Tutorial: A Nanobody Against a Shewanella Helix-Turn-Helix Protein, Mutation by Mutation

The target is a helix-turn-helix domain-containing protein from Shewanella; the sequence shown may be one domain of it.

Target: MTDFGTRLRDERIKLGLSQTEFGGHGGVRKNTQSKYETNERAPDALYLAKVAKIGVDVQYVLTGEPRAEANEDVAELLAHWNRLNGAQRSILMMLITELTTNQNGFNK

Starting nanobody, numbered sequentially along the chain: QVQLVESGGGLVQPGGRLRLSCAASGFTFSLYHMQWYRQSPGTERELVAAIDLDGDSTDYGDSVKGRFTISRDNAKTTVYLEMNSLKPEDTATYYCSAFNGSNVYWGRGTQVTVSS

Predicted structure:
Amino acid sequence: MTDFGTRLRDERIKLGLSQTEFGGHGGVRKNTQSKYETNERAPDALYLAKVAKIGVDVQYVLTGEPRAEANEDVAELLAHWNRLNGAQRSILMMLITELTTNQNGFNK
Amino acid sequence: QVQLVESGGGLVQPGGRLRLSCAASGFTFSLYHMQWYRQSPGTERELVAAIDLDGDSTDYGDSVKGRFTISRDNAKTTVYLEMNSLKPEDTATYYCSAFNGSNVYWGRGTQVTVSS
Repeated sequence: MTDFGTRLRDERIKLGLSQTEFGGHGGVRKNTQSKYETNERAPDALYLAKVAKIGVDVQYVLTGEPRAEANEDVAELLAHWNRLNGAQRSILMMLITELTTNQNGFNK
Repeated sequence: QVQLVESGGGLVQPGGRLRLSCAASGFTFSLYHMQWYRQSPGTERELVAAIDLDGDSTDYGDSVKGRFTISRDNAKTTVYLEMNSLKPEDTATYYCSAFNGSNVYWGRGTQVTVSS
């Protein structure tokens, strides 16, 4: 299990940004950003709101639990689901149930 | 596969206007935060503007606030940057990026040059 500082660093590295660049987006200097990433200092809500605006998964940073939408396959499925009517959703759920219930037969 | 293709750059005089476009494909556009960054030779990349999934929340770099406007059209999978009152200091390569907390994609950039 990773800690807050490590998860914040992970998000920065994914974006390819230095501590100076990333900290600037959050309204802090490099030294403060470094202290956040080593758990020497906790950021406030305003910092977190600003980095969220560039797509940082703040739920992951705070809790270790990524948003469901961070998994692109799940996010795409949900986007398609939202376009379906009730009858179409029922058909899809029957198919999903069949596939997941009969996996051993499917893989013979 | 995933593509972000910027267009609309060029040469413009100070005080001029440009509109950049970034056409996206190969991923679920509506699920990504979109950004514009810029970079001049010898400098670090700088955030210019950011926009959330629905376009309801935007953020801008201090040097462009009030002059630039980011927008997106999820049906056309395109993000835009309207640049007004351009200054020589805005001269840079402008990059489109997409980020969802897990994946990041970058465009190849389009050049904007503001000169007399």

The complexes and the effects of mutations described here were all computed, from predicted structures judged at the binding interface, and none was measured.

Step 1. Three mutations were placed in the starting design: T28I in CDR1, D52N in CDR2 and F99H in CDR3. F99 lay against the target's K14, L15 and G55, T28 only grazed E72, E76 and A79, and D52 had no lasting contact. It seems that this trio, when placed in the running best, was unfavorable to binding, as predicted. The variant's modelled pose was too uncertain to read new contacts from. One possible reason is that histidine is more polar than phenylalanine and suited L15 less well, but the three mutations cannot be separated. The starting design remained the running best.

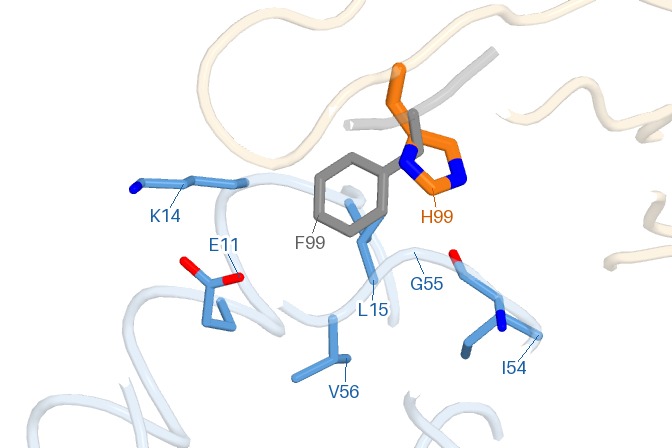
Close-up of F99H near target residues K14, L15 and G55, with the old side chain in gray, the new one in orange and the target in blue. Here and below, any dashes link polar atoms that lie close in one sampled model; the text goes by what most predictions agree on, which may be fewer bonds.

Step 2. The next mutations were F27Q and Y32F in CDR1 and N103L in CDR3. Y32 hydrogen-bonded to the target's E72 and rested against it, while F27 and N103 merely brushed the same residue. Predicted affinity of the binder for the target following these mutations, with the running best as reference, decreased. No trustworthy new contacts could be read from the model. Phenylalanine lacks tyrosine's hydroxyl, so a lost hydrogen bond to E72 may have contributed. The running best was unchanged.

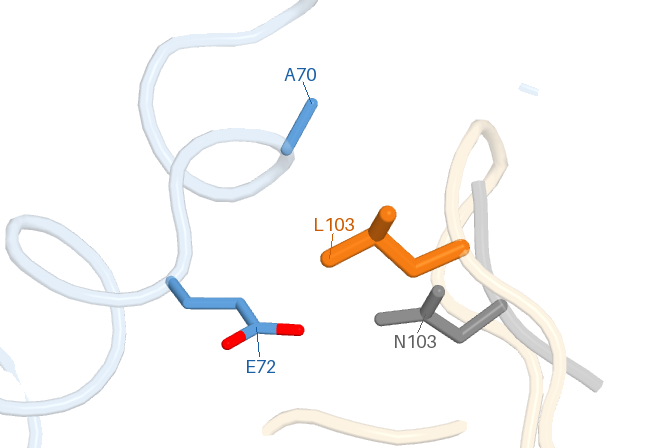
Close-up of N103L beside target residues A70 and E72.

Step 3. Two CDR1 mutations, F27H and H33F, were then made together. H33 sat against the target's I54 and G55, and F27 just brushed E72. Seemingly, the double variant's predicted affinity for the target, compared with that of the running best, was lower. Its pose was not settled enough to show what H27 and F33 touched. The contacts do not explain this result, since a phenylalanine might be expected to suit I54 at least as well as a histidine. The starting design was kept.

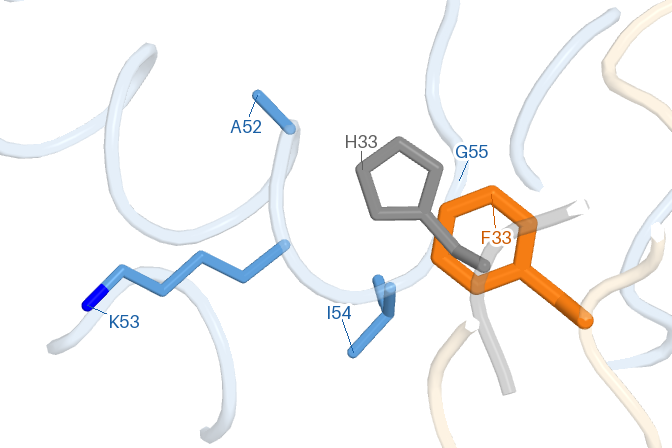
Close-up of H33F near target residues K53, I54 and G55.

Step 4. H33F was tried again, this time with G101Y in CDR3. H33 still lay on I54 and G55, and G101 made backbone hydrogen bonds to the target's K14 and G55. Here's my read on H33F with G101Y: probably a loss in affinity, going by the predictions. The new contacts were again unclear. Tyrosine put a large ring where glycine had no side chain, which may have required the surroundings to adjust. The running best stayed as it was.

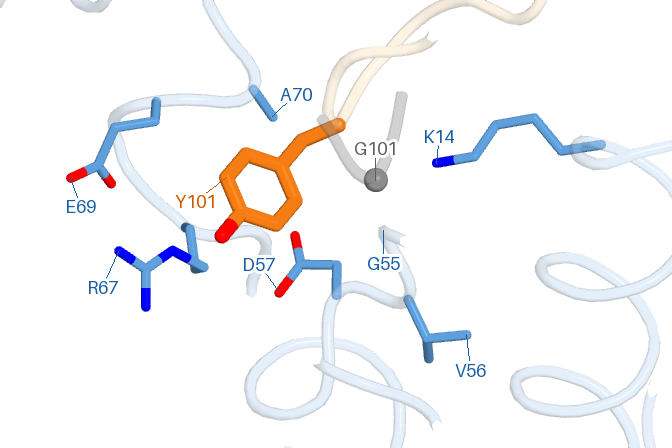
Close-up of G101Y among target residues K14, G55, D57 and R67.

Step 5. G101Y now came with its neighbor mutation in CDR3, S102G. G101 had the backbone hydrogen bonds just described, and S102 rested on the target's A70. It seems that G101Y with S102G, when placed in the running best, was favorable to binding, according to the prediction. Y101 kept the backbone hydrogen bond to K14 and spread over G55, V56, D57, R67 and A70, while G102 only skimmed K14 and A70. The whole pose shifted: L31 reached E76, Q35's hydrogen bond moved from the backbone of I54 to that of K53, and H33 left I54 and G55. The broad aromatic ring probably helped by covering more of the target, though S102G's share is unknown. This design became the running best.

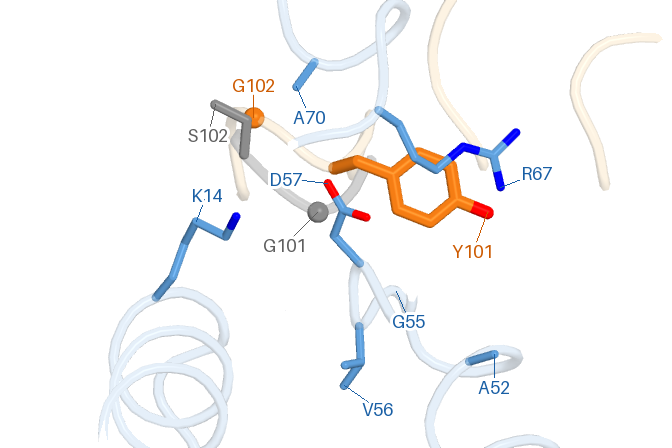
Close-up of G101Y and S102G near target residues K14, G55, D57, R67 and A70.

Step 6. Three CDR1 mutations went into the new running best: F27H, T28I and H33F. In the shifted pose T28 hydrogen-bonded to the target's E72 through both its backbone and its side chain, whereas F27 and H33 had no steady contact. Predicted affinity of the binder following these mutations, with the running best as reference, decreased greatly. The model gave no dependable view of the new side chains. Isoleucine has no hydroxyl, so the side-chain hydrogen bond to E72 could not be kept, a likely part of the loss. The design from step 5 was retained.

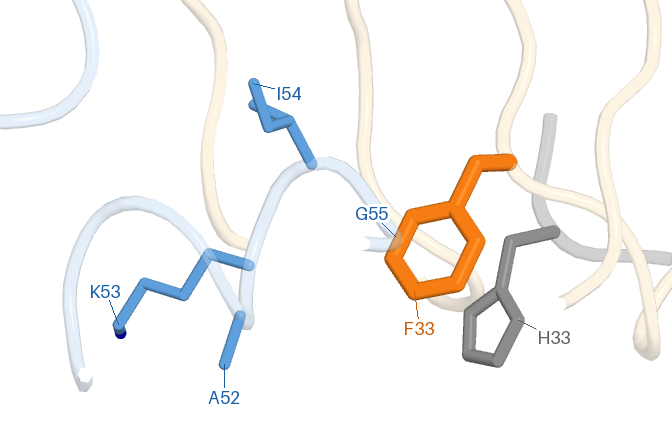
Close-up of H33F near target residues A52, K53, I54 and G55.

Step 7. T28I and H33F were then made without F27H. T28 still had its two hydrogen bonds to E72, and H33 still touched nothing steadily. Seemingly, this variant's predicted affinity for the target, compared with that of the running best, was much lower. I28 only grazed E72 and E76, and F33 found no steady partner. Y32 also lost its hydrogen bond and its contact with E72, and the framework residue R45 lost a backbone hydrogen bond to E21. Replacing a polar side chain with a greasy one beside acidic E72 fits this result. The large drop came with or without F27H, and the running best did not change.

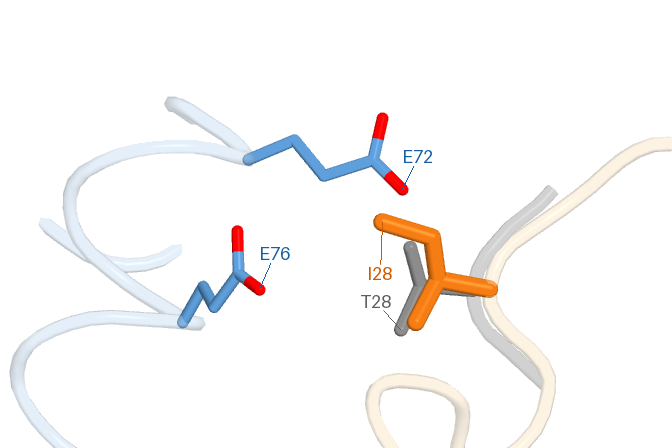
Close-up of T28I beside target residues E72 and E76.

Step 8. F27H and H33F returned, joined by F99L in CDR3. F27 and H33 had no steady contact in the running best, and F99 rested on the target's I54 and G55. Here's my read on the three together: probably a gain in affinity, as modelled. H27 now lay against H80, F33 against G55, and L99 kept G55 but left I54. The pose shifted again: T28 moved onto A79, giving up its hydrogen bond to E72, and L31 left E76 for L78 and A79. Greasy L31 meeting greasy L78 and A79 may account for some of the gain, but no single mutation can be credited. This design became the running best.

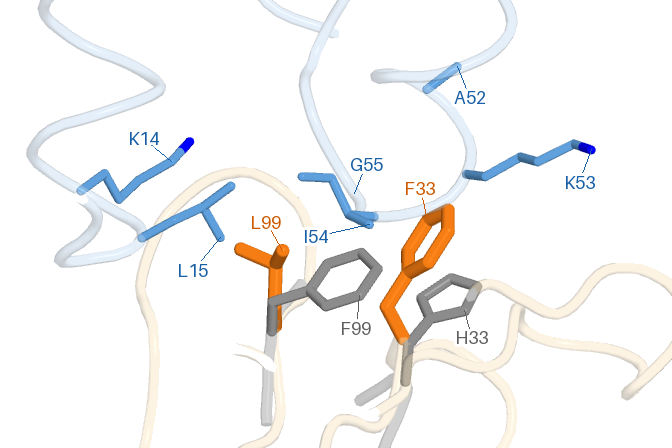
Close-up of F99L and H33F near target residues K14, L15, I54 and G55.

Step 9. Three CDR1 mutations followed: T28M, L31T and Q35V. T28 lay on the target's E76 and A79, L31 on A75, L78 and A79, and Q35 hydrogen-bonded to the backbone of I54. It seems that this trio, when placed in the running best, was strongly unfavorable to binding, by prediction. The new contacts could not be made out. Valine's side chain cannot hydrogen-bond, so Q35's link to I54 had to go, which may be one cause among several. The running best was kept.

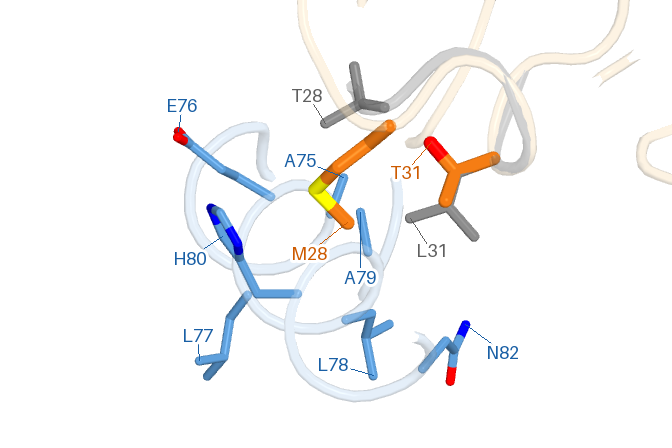
T28M and L31T laid onto the earlier design's pose, near target residues A75, E76, L78 and A79.

Step 10. F33Y in CDR1 was paired with Y105N in CDR3. F33 rested on the target's G55, and Y105 both hydrogen-bonded to E72 and lay against it. Predicted affinity of the binder following this pair, with the running best as reference, decreased greatly. No reliable new contacts emerged. Asparagine is smaller and has no aromatic ring, so it probably covered E72 less well than tyrosine, though F33Y may have contributed too. The running best stood.

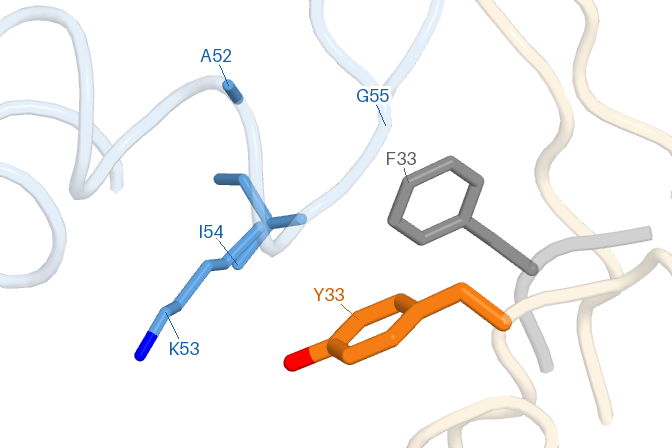
Close-up of F33Y near target residues K53, I54 and G55.

Step 11. F33G was made with N103S in CDR3. F33 again lay on G55, and N103 lightly brushed E72. Seemingly, this variant's predicted affinity for the target, compared with that of the running best, was much lower. The modelled pose was too unsure to show replacement contacts. Glycine has no side chain with which to cover G55, a plausible reason, but the share of N103S is unknown. The running best remained in place.

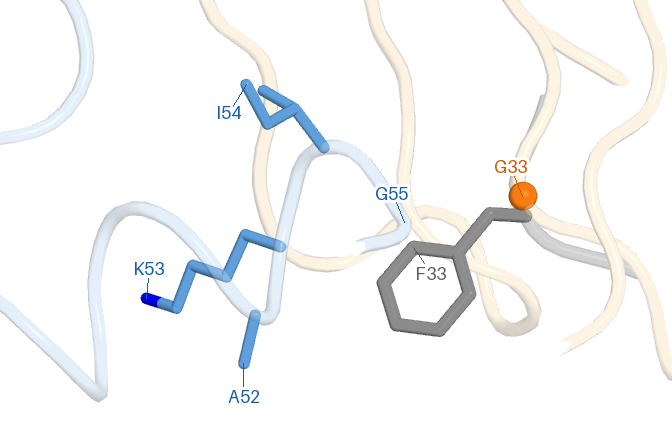
Close-up of F33G near target residues K53, I54 and G55.

Step 12. Two CDR3 mutations came next, L99M and Y105Q. L99 sat on the target's G55, and Y105 held E72 by a hydrogen bond and by direct contact. Here's my read on the pair: probably a large loss in affinity, if the predictions hold. What the new side chains touched was not clear. Methionine is greasy like leucine, so the loss of Y105's aromatic ring is the likelier cause, though the two were not tested apart. The running best was not replaced.

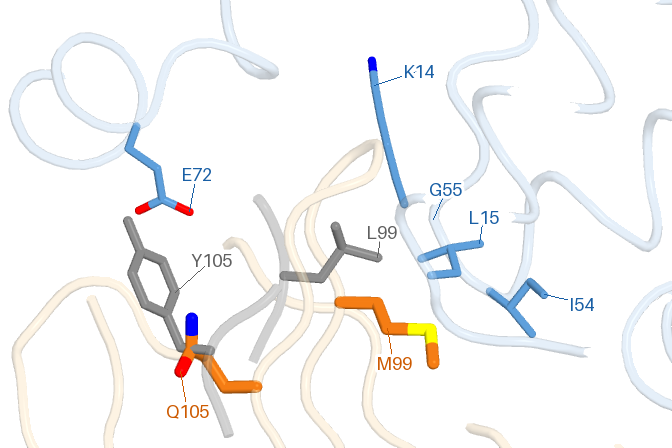
Close-up of L99M and Y105Q near target residues K14, L15, G55 and E72.

Step 13. H27F, which restored the starting residue, was combined with T28I. H27 lay against the target's H80, and T28 against E76 and A79. It seems that H27F with T28I, when placed in the running best, was unfavorable to binding, as predicted. F27 only grazed E72, and I28 kept E76 but left A79. L31 also lost L78, and the framework residue L47 lost a backbone hydrogen bond to H25. Thinner contact with L78, A79 and H80 fits the result. The running best was unchanged.

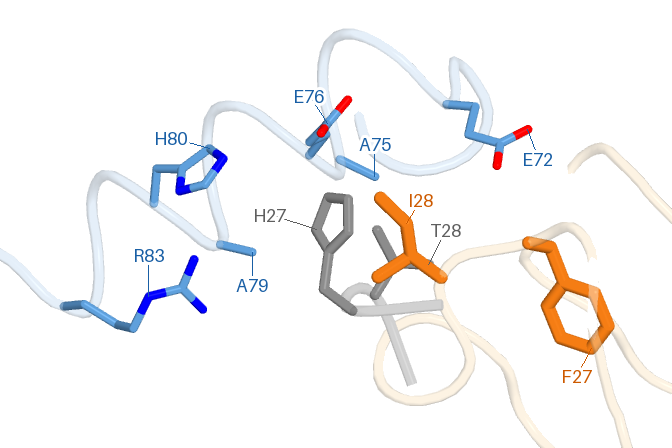
Close-up of T28I and H27F near target residues E72, E76, A79 and H80.

Step 14. Two neighboring CDR2 residues were changed, D52N and L53P. Neither D52 nor L53 had a steady contact with the target. Predicted affinity of the binder following this pair, with the running best as reference, increased. N52 and P53 did not touch the target steadily either, so the contacts do not explain the gain. This design became the running best.

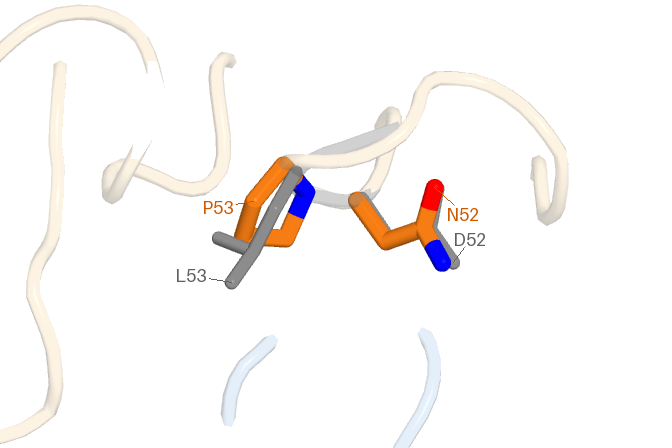
Close-up of D52N and L53P, with no target residue close enough to be drawn.

Step 15. L31Q in CDR1 was made with Y101K in CDR3. L31 lay on the target's A75, L78 and A79, while Y101 covered G55, V56, D57, R67 and A70 and made its backbone hydrogen bond to K14. Seemingly, this variant's predicted affinity for the target, compared with that of the running best, was much lower. New contacts could not be read with confidence. Lysine would bring a positive charge close to K14 and R67, which are also positive, so repulsion is a likely contributor. The design from step 14 was kept.

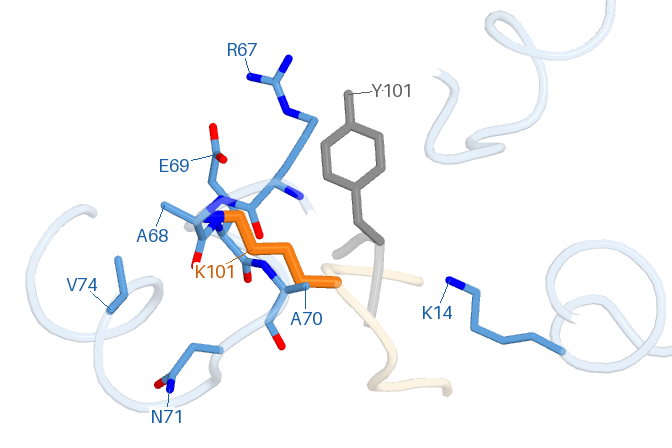
Y101K laid onto the earlier design's pose, near target residues K14, R67, E69 and A70.

Step 16. The mutations were L31F and F33W in CDR1 and S57V in CDR2. L31 lay on A75, L78 and A79, F33 on G55, and S57 only skimmed K53. Here's my read on the trio: probably a loss in affinity, on the computed evidence. F31 kept L78 and A79 but not A75, W33 spread over K53, I54 and G55, and V57 settled on K53. Y101, however, lost its contact with G55. With more contacts gained than lost, the contacts do not clearly explain the result. The running best was not replaced.

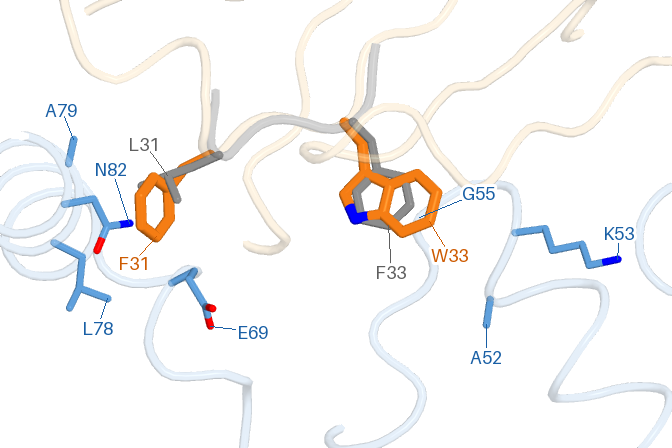
Close-up of L31F and F33W near target residues K53, G55, L78 and A79.

The best design overall was therefore the one from step 14, predicted to bind far better than the start. It carried F27H, H33F, D52N, L53P, F99L, G101Y and S102G.

Best design: QVQLVESGGGLVQPGGRLRLSCAASGHTFSLYFMQWYRQSPGTERELVAAINPDGDSTDYGDSVKGRFTISRDNAKTTVYLEMNSLKPEDTATYYCSALNYGNVYWGRGTQVTVSS

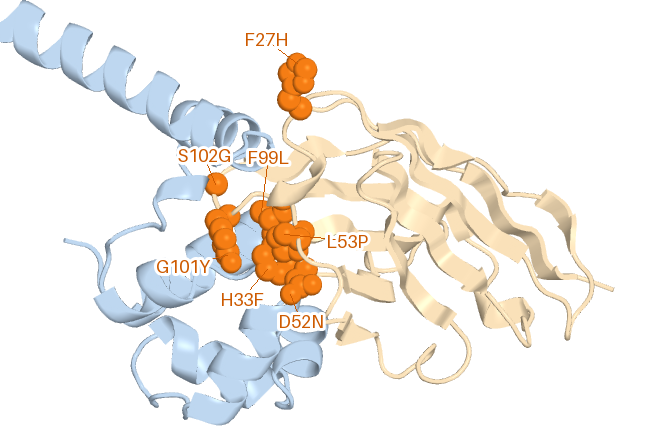
The whole final complex, with the target in pale blue, the binder in pale orange and the side chains that differ from the start as orange spheres.

What this target wants from a binder

The predictions favored polar groups around the target's acidic E72, where Y32, N100, N103 and Y105 all hydrogen-bonded in the best design. Y105 looked worth keeping, since both replacements came with large predicted losses. Position 31 called for a greasy side chain of leucine's size against A75, L78 and A79: threonine, glutamine and phenylalanine all appeared in losing sets. At 101, tyrosine suited the surface formed by G55, V56, D57, R67 and A70, and a positive charge there, near K14 and R67, was best avoided. Q35 was worth keeping for its hydrogen bond to the backbone of I54.

Other lessons were less certain. Leucine at 99 and phenylalanine at 33 belonged to the best design, yet H33F also appeared in several losing sets, so its value seemed to depend on its surroundings. Threonine at 28 was the safer choice, because every set that replaced it lost, though it was never changed alone. The gain from N52 and P53, away from the target, remained unexplained.